The binder covers a patch of strands, loops and a short helical stretch on a cyclophilin-like domain-containing protein from Phascolarctobacterium succinatutens. Aromatic side chains make up much of this surface, with polar and charged groups among and around them.

The target sequence is: MQSAQNKTQQSQSAAQGTKLKLQVDGKNIIVVLADNAAAKRLIDMLPAEINLNDFNHTEKIGYFKNKLTGDGAPRGHAPKAGDVCVYVPWGNISVFYKDFRYTDDLIYLGHVEQGLDILSTQQSDFKVNFSIEH

The starting design, a 90-residue minibinder, is: MTLKDFFEMAKEMYELTSKKIEELKKKKPEDYSEKELDRLEYFFNQLANFLYSSFDSFKDELIGNNKKIYDFFEKEVKKLEKELEKLKKQ

Predicted starting complex, target first:
């Protein structure tokens, strides 16, 4: 895989550009996953419906039936708005809608391509259907 | 997630948080950093959020004995919060 940024702008490669659909009340959010083993572990849990809730006014978090791991991905991340991460100590998914400081405990899984505001404007706990975008 | 799964995870999160707090309590204040405290506080805040934000999801099941179990966790988490605040003030 050469120049992942150029391929992402022109076409989605299967290895780099796996997309998830997150569905909230019939509205779709699209996440482009990173090509790493931690992101593949998330894929292996799908399809799934989980609750997300607000944390720290910076992110929406939730828990799958099995914990996510950071194994096979570079440790540590400083999130930007739209970044999808695992918080390794608890194995939750985190979707950031604001920037956050660096921590060794976060591992990058992907980025929200479309519909971040659908998540960020939720005022209470909400259900999200995670599936692979075809 | 079932209510049983929720209580099992809350117990695990509580035990790990309590352990981390106790480990720092054994150190002198000069032997741990502001960054270590920030990581521990973020870790604790995930536990508190897990317990609080899931209440509405289980509201109809949190009656009788299940309510007592939930109230126990809430009380214990508040104790951990106080211990963490003491560490921050040292």
């Amino acid at each position: 895989m050469q120049s992942a940024q150029n391929k992402t702008q022109q076409s989605q490669s299967a290895a780099q550009g796996t997309k998830l659909k997150l569905q909230v009340d019939g509205k779709n959010i699209i996440v482009v996953l990173a090509d790493n083993a931690a992101a593949k572990r998330l894929i292996d849990m799908l399809p799934a419906e989980i609750n997300l809730n607000d944390f720290n006014h910076t992110e929406k978090i939730g828990y799958f039936k099995n914990k996510l791991t950071g194994d096979g991905a570079p440790r540590g991340h400083a999130p930007k708005a739209g970044d999808v991460c695992v918080y390794v100590p608890w194995g939750n998914i985190s979707v950031f809608y604001k920037d956050f400081r660096y921590t060794d405990d976060l591992i990058y899984l992907g980025h929200v391509e479309q519909g971040l505001d659908i998540l960020s404007t939720q005022q209470s706990d909400f259900k999200v259907n995670f599936s692979i975008e075809h | 997630m079932t209510l049983k799964d929720f209580f099992e995870m809350a117990k695990e999160m509580y035990e790990l948080t309590s352990k981390k707090i106790e480990e720092l309590k054994k150190k002198k204040p000069e032997d741990y950093s502001e960054k270590e405290l920030d990581r521990l506080e973020y870790f604790f805040n995930q536990l508190a959020n897990f317990l609080y934000s899931s209440f509405d999801s289980f509201k109809d099941e949190l009656i009788g004995n299940n309510k007592k179990i939930y109230d126990f966790f809430e009380k214990e988490v508040k104790k951990l919060e106080k211990e963490l605040e003491k560490l921050k003030k040292q």

Binder helix 1 lies against target Y63, K67 and W90, and helix 2 supplies the rest of the interface. All structures and effects on binding described here are computed predictions, not measurements. Each round mutates the current lead, the best design so far.

Round 1 makes N49→Q in helix 2, where the asparagine hydrogen-bonds to target N53 and the D54 backbone and rests on F55. The variant is a poorer predicted binder. Glutamine keeps these interactions and binder R39 gains a salt bridge to target D104, so the contacts do not explain the loss.

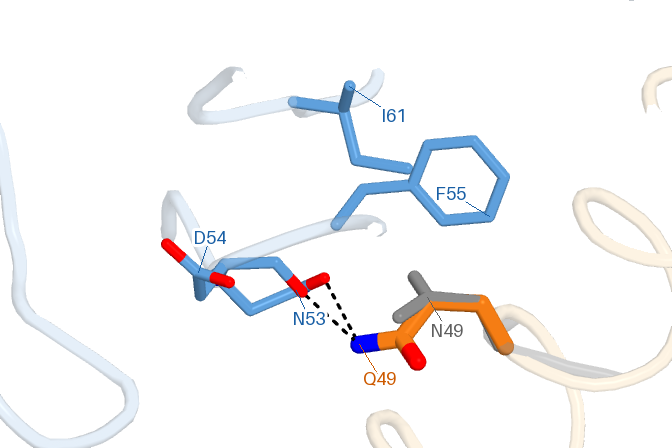
N49→Q, with the old side chain gray, the new one orange, and target N53, D54, F55 and I61 blue. In every panel, a dashed line is a polar contact in that particular model; a bond that most other predictions lack is treated as absent in the text.

Round 2 combines E12→I and R39→Y, replacing the salt-bridge partners of target K67 and D105; the arginine also sits near the like charge of target R75. The result is a far poorer predicted binder, with no reliable placement on the target. Losing either ion pair could be responsible.

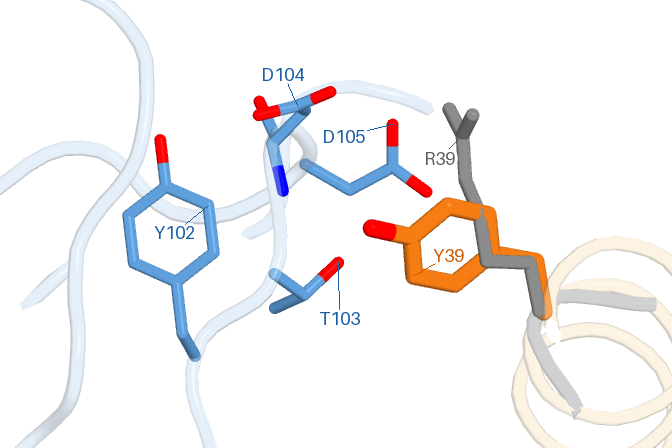
R39→Y, laid onto the earlier design's pose, near target Y102, D104 and D105.

Round 3 pairs R39→L with N49→L, changing the residues that bond to target D105 and to N53 and D54. This too is a far poorer predicted binder, and its position is uncertain. Leucine can make neither polar interaction, though the two mutations cannot be judged separately.

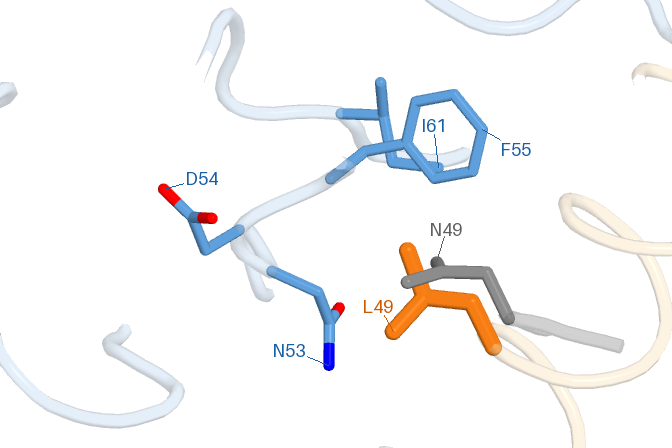
N49→L beside target N53, D54 and F55.

In round 4, S53→K replaces a helix 2 serine that touches and hydrogen-bonds to target N53. The mutant is a far poorer predicted binder without a well-defined binding mode. A long, charged side chain may be hard to accommodate here.

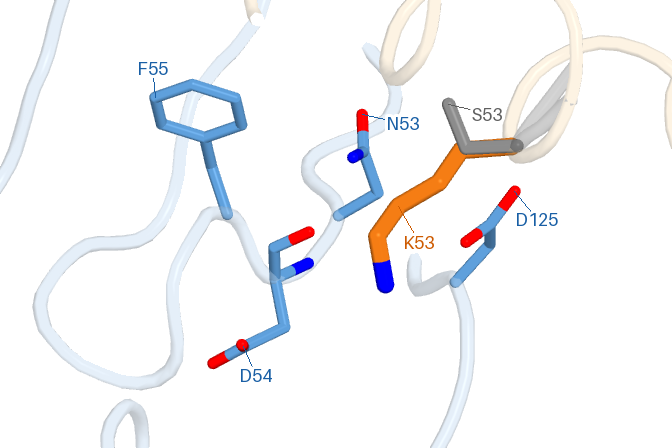
S53→K, overlaid on the earlier pose, with target N53, D54 and D125.

Round 5 tests Y42→I in helix 2. The tyrosine nestles among target F55, Y87 and F100 and hydrogen-bonds to E59. Isoleucine gives a far poorer predicted binder that cannot be placed with confidence, plausibly because it lacks both the reach and the polar tip to engage the carboxylate.

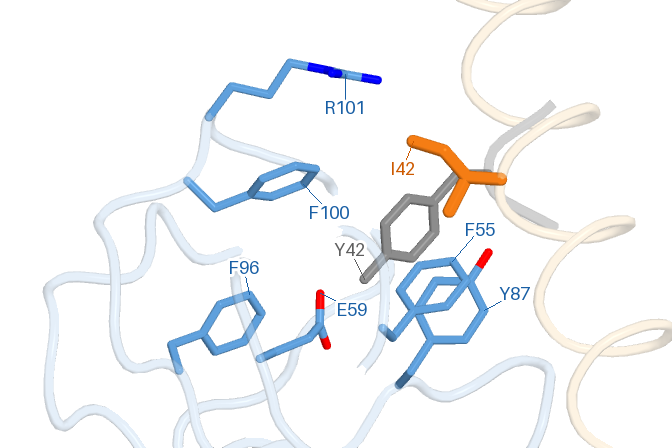
Y42→I among target F55, E59, Y87 and F100.

Round 6 makes F43→A next door, where the ring lies on target P89 and W90 and the backbone hydrogen-bonds to W90. The variant is a far better predicted binder and becomes the current lead. Alanine keeps the packing and bond with target W90 and adds a backbone hydrogen bond to Y87, while binder M13 now reaches target Y63. Removing the ring probably lets the helix settle closer.

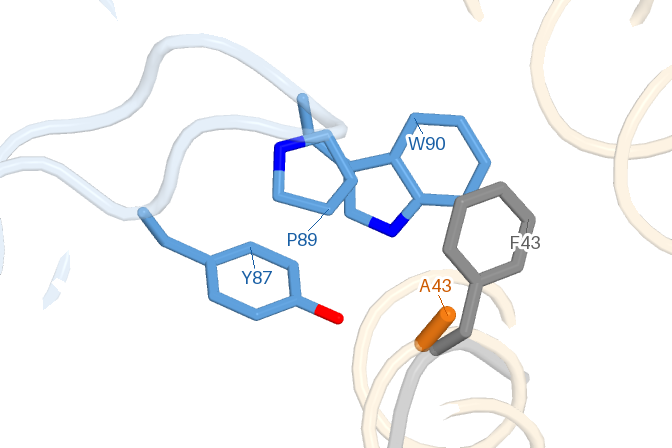
F43→A against target Y87, P89 and W90.

Round 7 introduces E12→K and D38→E at the salt bridges to target K67 and R101. It yields a far poorer predicted binder. Binder E38 still pairs with target R101 and also packs against it, but K12 finds no stable partner. Charge reversal beside target K67 is the likelier cause, though it is not tested alone.

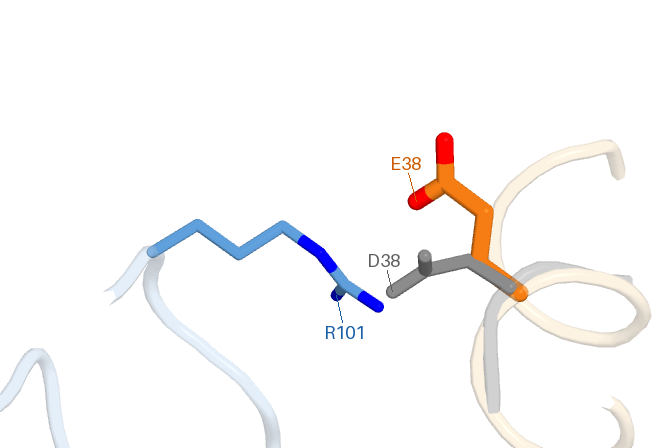
D38→E next to target R101.

In round 8, L47→S changes a helix 2 leucine that only grazes target W90. The mutant is a far poorer predicted binder with no dependable pose. So slight a contact hardly explains this; the leucine may support the binder's own helical packing.

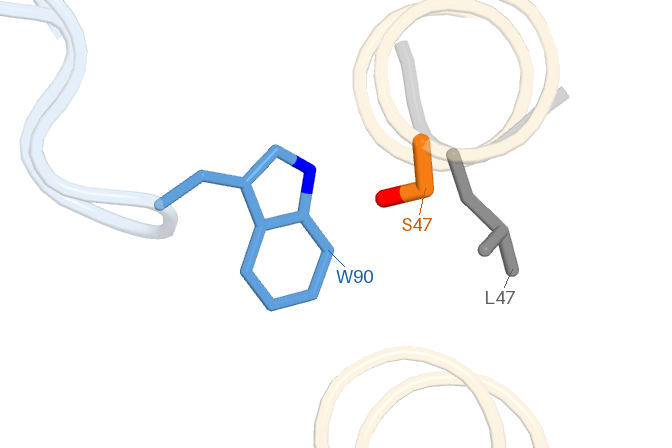
L47→S, superimposed on the earlier pose, near target W90.

Round 9 makes M13→L in helix 1, where methionine spans target Y63 and W90. A far poorer predicted binder results, its placement unresolved. Both residues are hydrophobic, so shape probably matters: branched leucine may not fit where flexible methionine does.

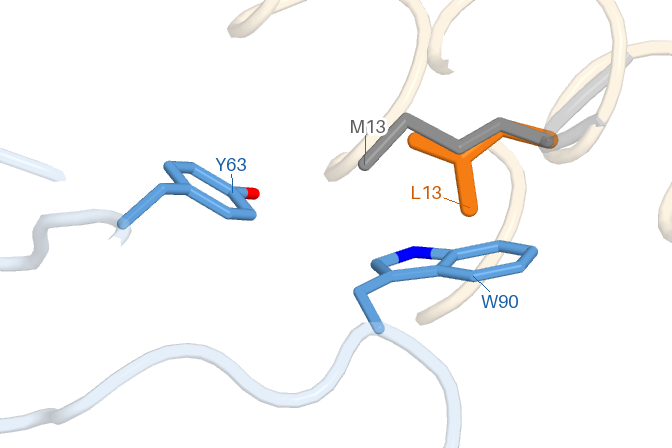
M13→L, laid onto the earlier pose, with target Y63 and W90.

Round 10 joins K35→F, at a salt bridge from helix 2 to target D104, with N49→S, at the hydrogen bonds to target N53 and D54. The pair makes a far poorer predicted binder, again without a trustworthy pose. The lost charge, the shorter polar side chain, or both may be at fault.

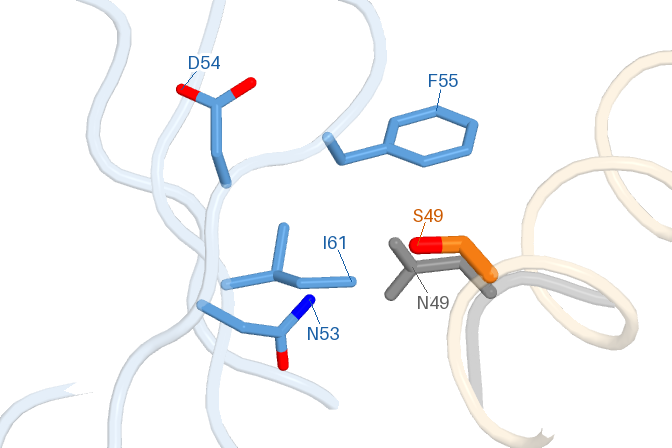
N49→S near target N53, D54 and F55.

Round 11 combines M1→A, at a terminal residue that brushes target Y63, and S53→Y, at the serine resting on target N53. The variant is a far poorer predicted binder. Alanine skims target K65, tyrosine still meets target N53, and binder S54 gains a hydrogen bond to that asparagine. These contacts leave the loss unexplained, although bulk at binder position 53 would also fit round 4.

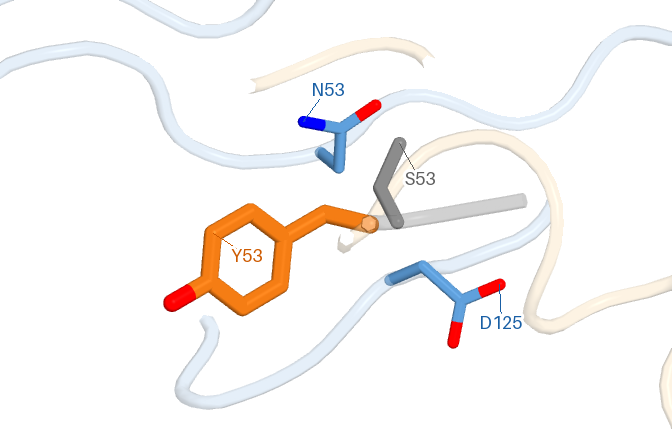
S53→Y beside target N53 and D125.

Round 12 tries Q46→W in helix 2, where glutamine sits among target F55, Y87 and W90. The outcome is a far poorer predicted binder with no clear docking position. The indole is probably too large for a space already lined with rings.

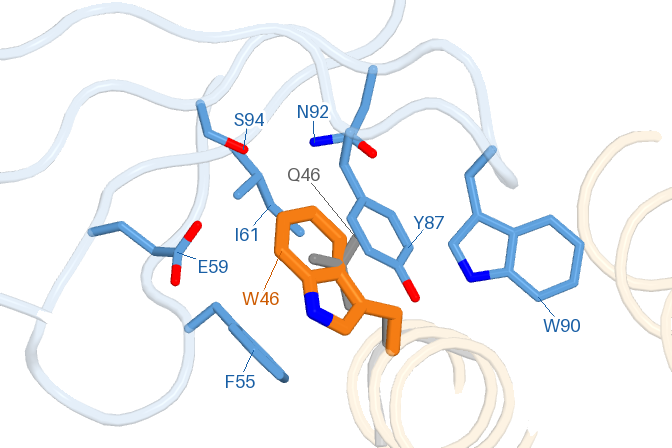
Q46→W amid target F55, I61, Y87 and W90.

Round 13 makes Y42→R, replacing the tyrosine that contacts target F55, Y87, F100 and E59. This is a better predicted binder and becomes the current lead, with A43 retained. Arginine lies along target F55 and Y87 and forms a salt bridge with E59. Binder R39 now packs against target D105, and binder Q46 touches target I61 and hydrogen-bonds to Y63. The gain likely comes from turning a neutral hydrogen bond into an ion pair while keeping much of the packing.

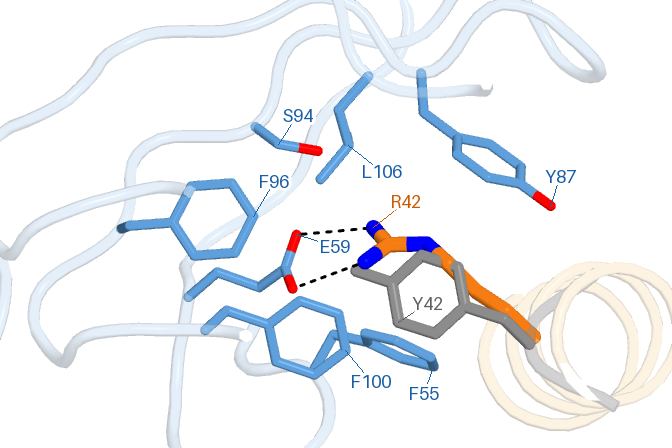
Y42→R with target F55, E59, Y87 and F100.

In round 14, N45→S shortens a helix 2 residue that leans on target F55. Predicted binding is about the same, and the current lead stands. Serine still touches the ring, which suggests that the amide is dispensable.

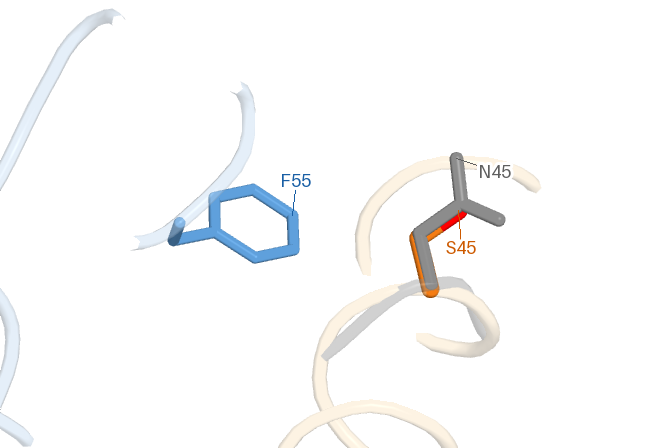
N45→S against target F55.

Round 15 couples L16→V, at a helix 1 residue packed against target W90, with L47→F, at the fringe of the same ring. The double mutant is a better predicted binder, and both mutations pass into the current lead. Valine keeps the packing, phenylalanine makes only glancing contact, and binder T17 now meets target W90. The helices may fit more snugly around the indole, but neither mutation can take sole credit.

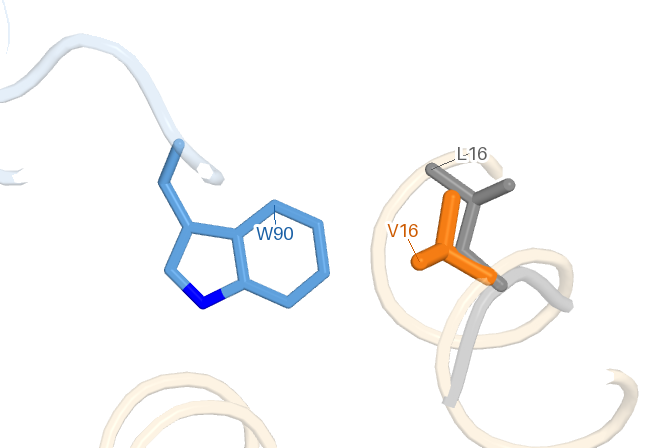
L16→V beside target W90.

Round 16 makes D5→S, where helix 1 lightly touches target K65, and K35→R, at the salt bridge to target D104. The variant is a comparable predicted binder and is not kept. Serine has no lasting target contact, the new arginine preserves the bridge, and both it and binder R39 pack against target D104. Either positive side chain seems to serve.

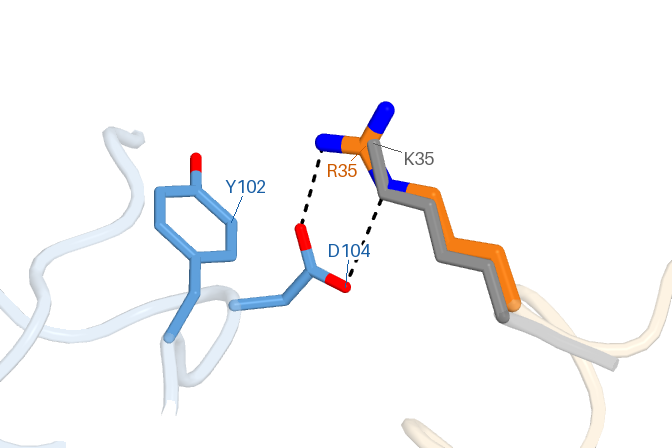
K35→R near target Y102 and D104.

Round 17 tests R42→L, replacing the arginine that pairs with target E59 and lies on F55 and Y87. Leucine makes a far poorer predicted binder. It touches both rings but loses the ion pair. Binder M9 also parts from target Y63 and W90, and binder T17 from W90, although binder R39 gains a bridge to target D104. Hydrophobic packing alone appears insufficient here.

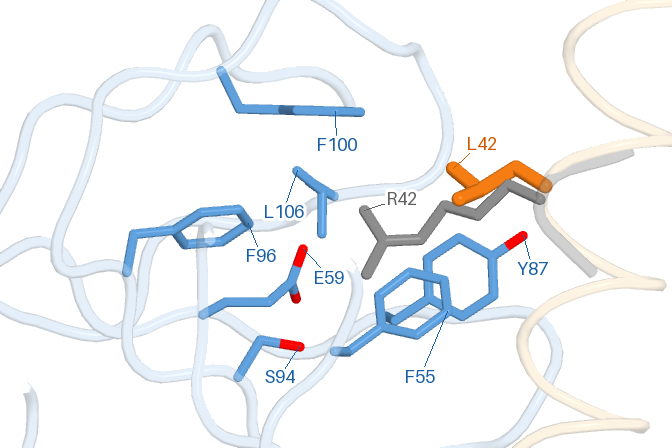
R42→L among target F55, E59, Y87 and F96.

Round 18 makes R42→V at the same partner of target E59, F55 and Y87. It is likewise a far poorer predicted binder. Valine reaches only target Y87, and the same helix 1 contacts vanish, despite new bonds from binder R39 to target D104 and binder S53 to target N53. Isoleucine, leucine and valine all lack a donor for target E59, which may explain why tyrosine and arginine fare better.

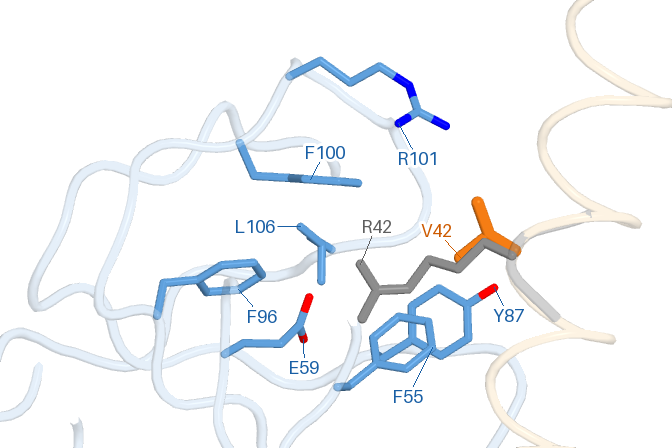
R42→V with target F55, E59, Y87 and F100.

Round 19 combines V16→A, against target W90, with R39→K, at the arginine that pairs with target D105 near R75. Predicted binding is essentially unchanged, so the current lead stays. Alanine still contacts the indole, and lysine bridges to both target D104 and D105, apparently preserving each position's role.

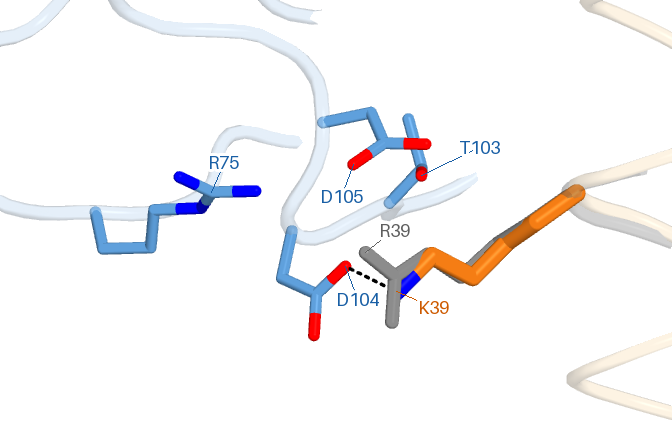
R39→K near target R75, D104 and D105.

The best design overall is that of round 15, carrying L16→V, Y42→R, F43→A and L47→F. It is a far better predicted binder than the starting design, with a confidently modelled interface.

Its sequence is: MTLKDFFEMAKEMYEVTSKKIEELKKKKPEDYSEKELDRLERAFNQFANFLYSSFDSFKDELIGNNKKIYDFFEKEVKKLEKELEKLKKQ

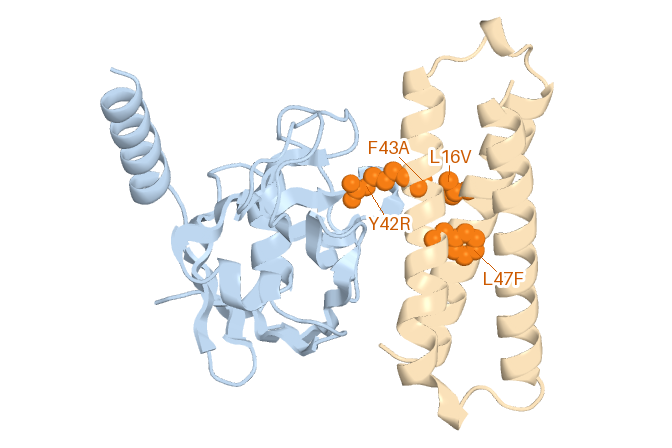
The final complex, with the target pale blue, the binder pale orange and the mutated side chains as orange spheres.

The predictions favor a binder that fits closely around target F55, Y87 and W90 while satisfying the polar groups nearby. On binder helix 2, that means a long hydrogen-bond donor at 42, preferably arginine, for target E59; a small alanine at 43; glutamine at 46; asparagine at 49 for target N53 and D54; and serine at 53. Around target W90, they favor binder methionine at 13 and a compact hydrophobic residue at 16 together with a large one at 47.

At the edges, the favored designs keep complementary charges: acidic binder residues at 12 and 38 for target K67 and R101, and basic ones at 35 and 39 for target D104 and D105, though these are tested only in paired mutations. The predictions argue against purely aliphatic side chains at binder position 42, bulk at 43, 46 or 53, leucine at 13 and serine at 47.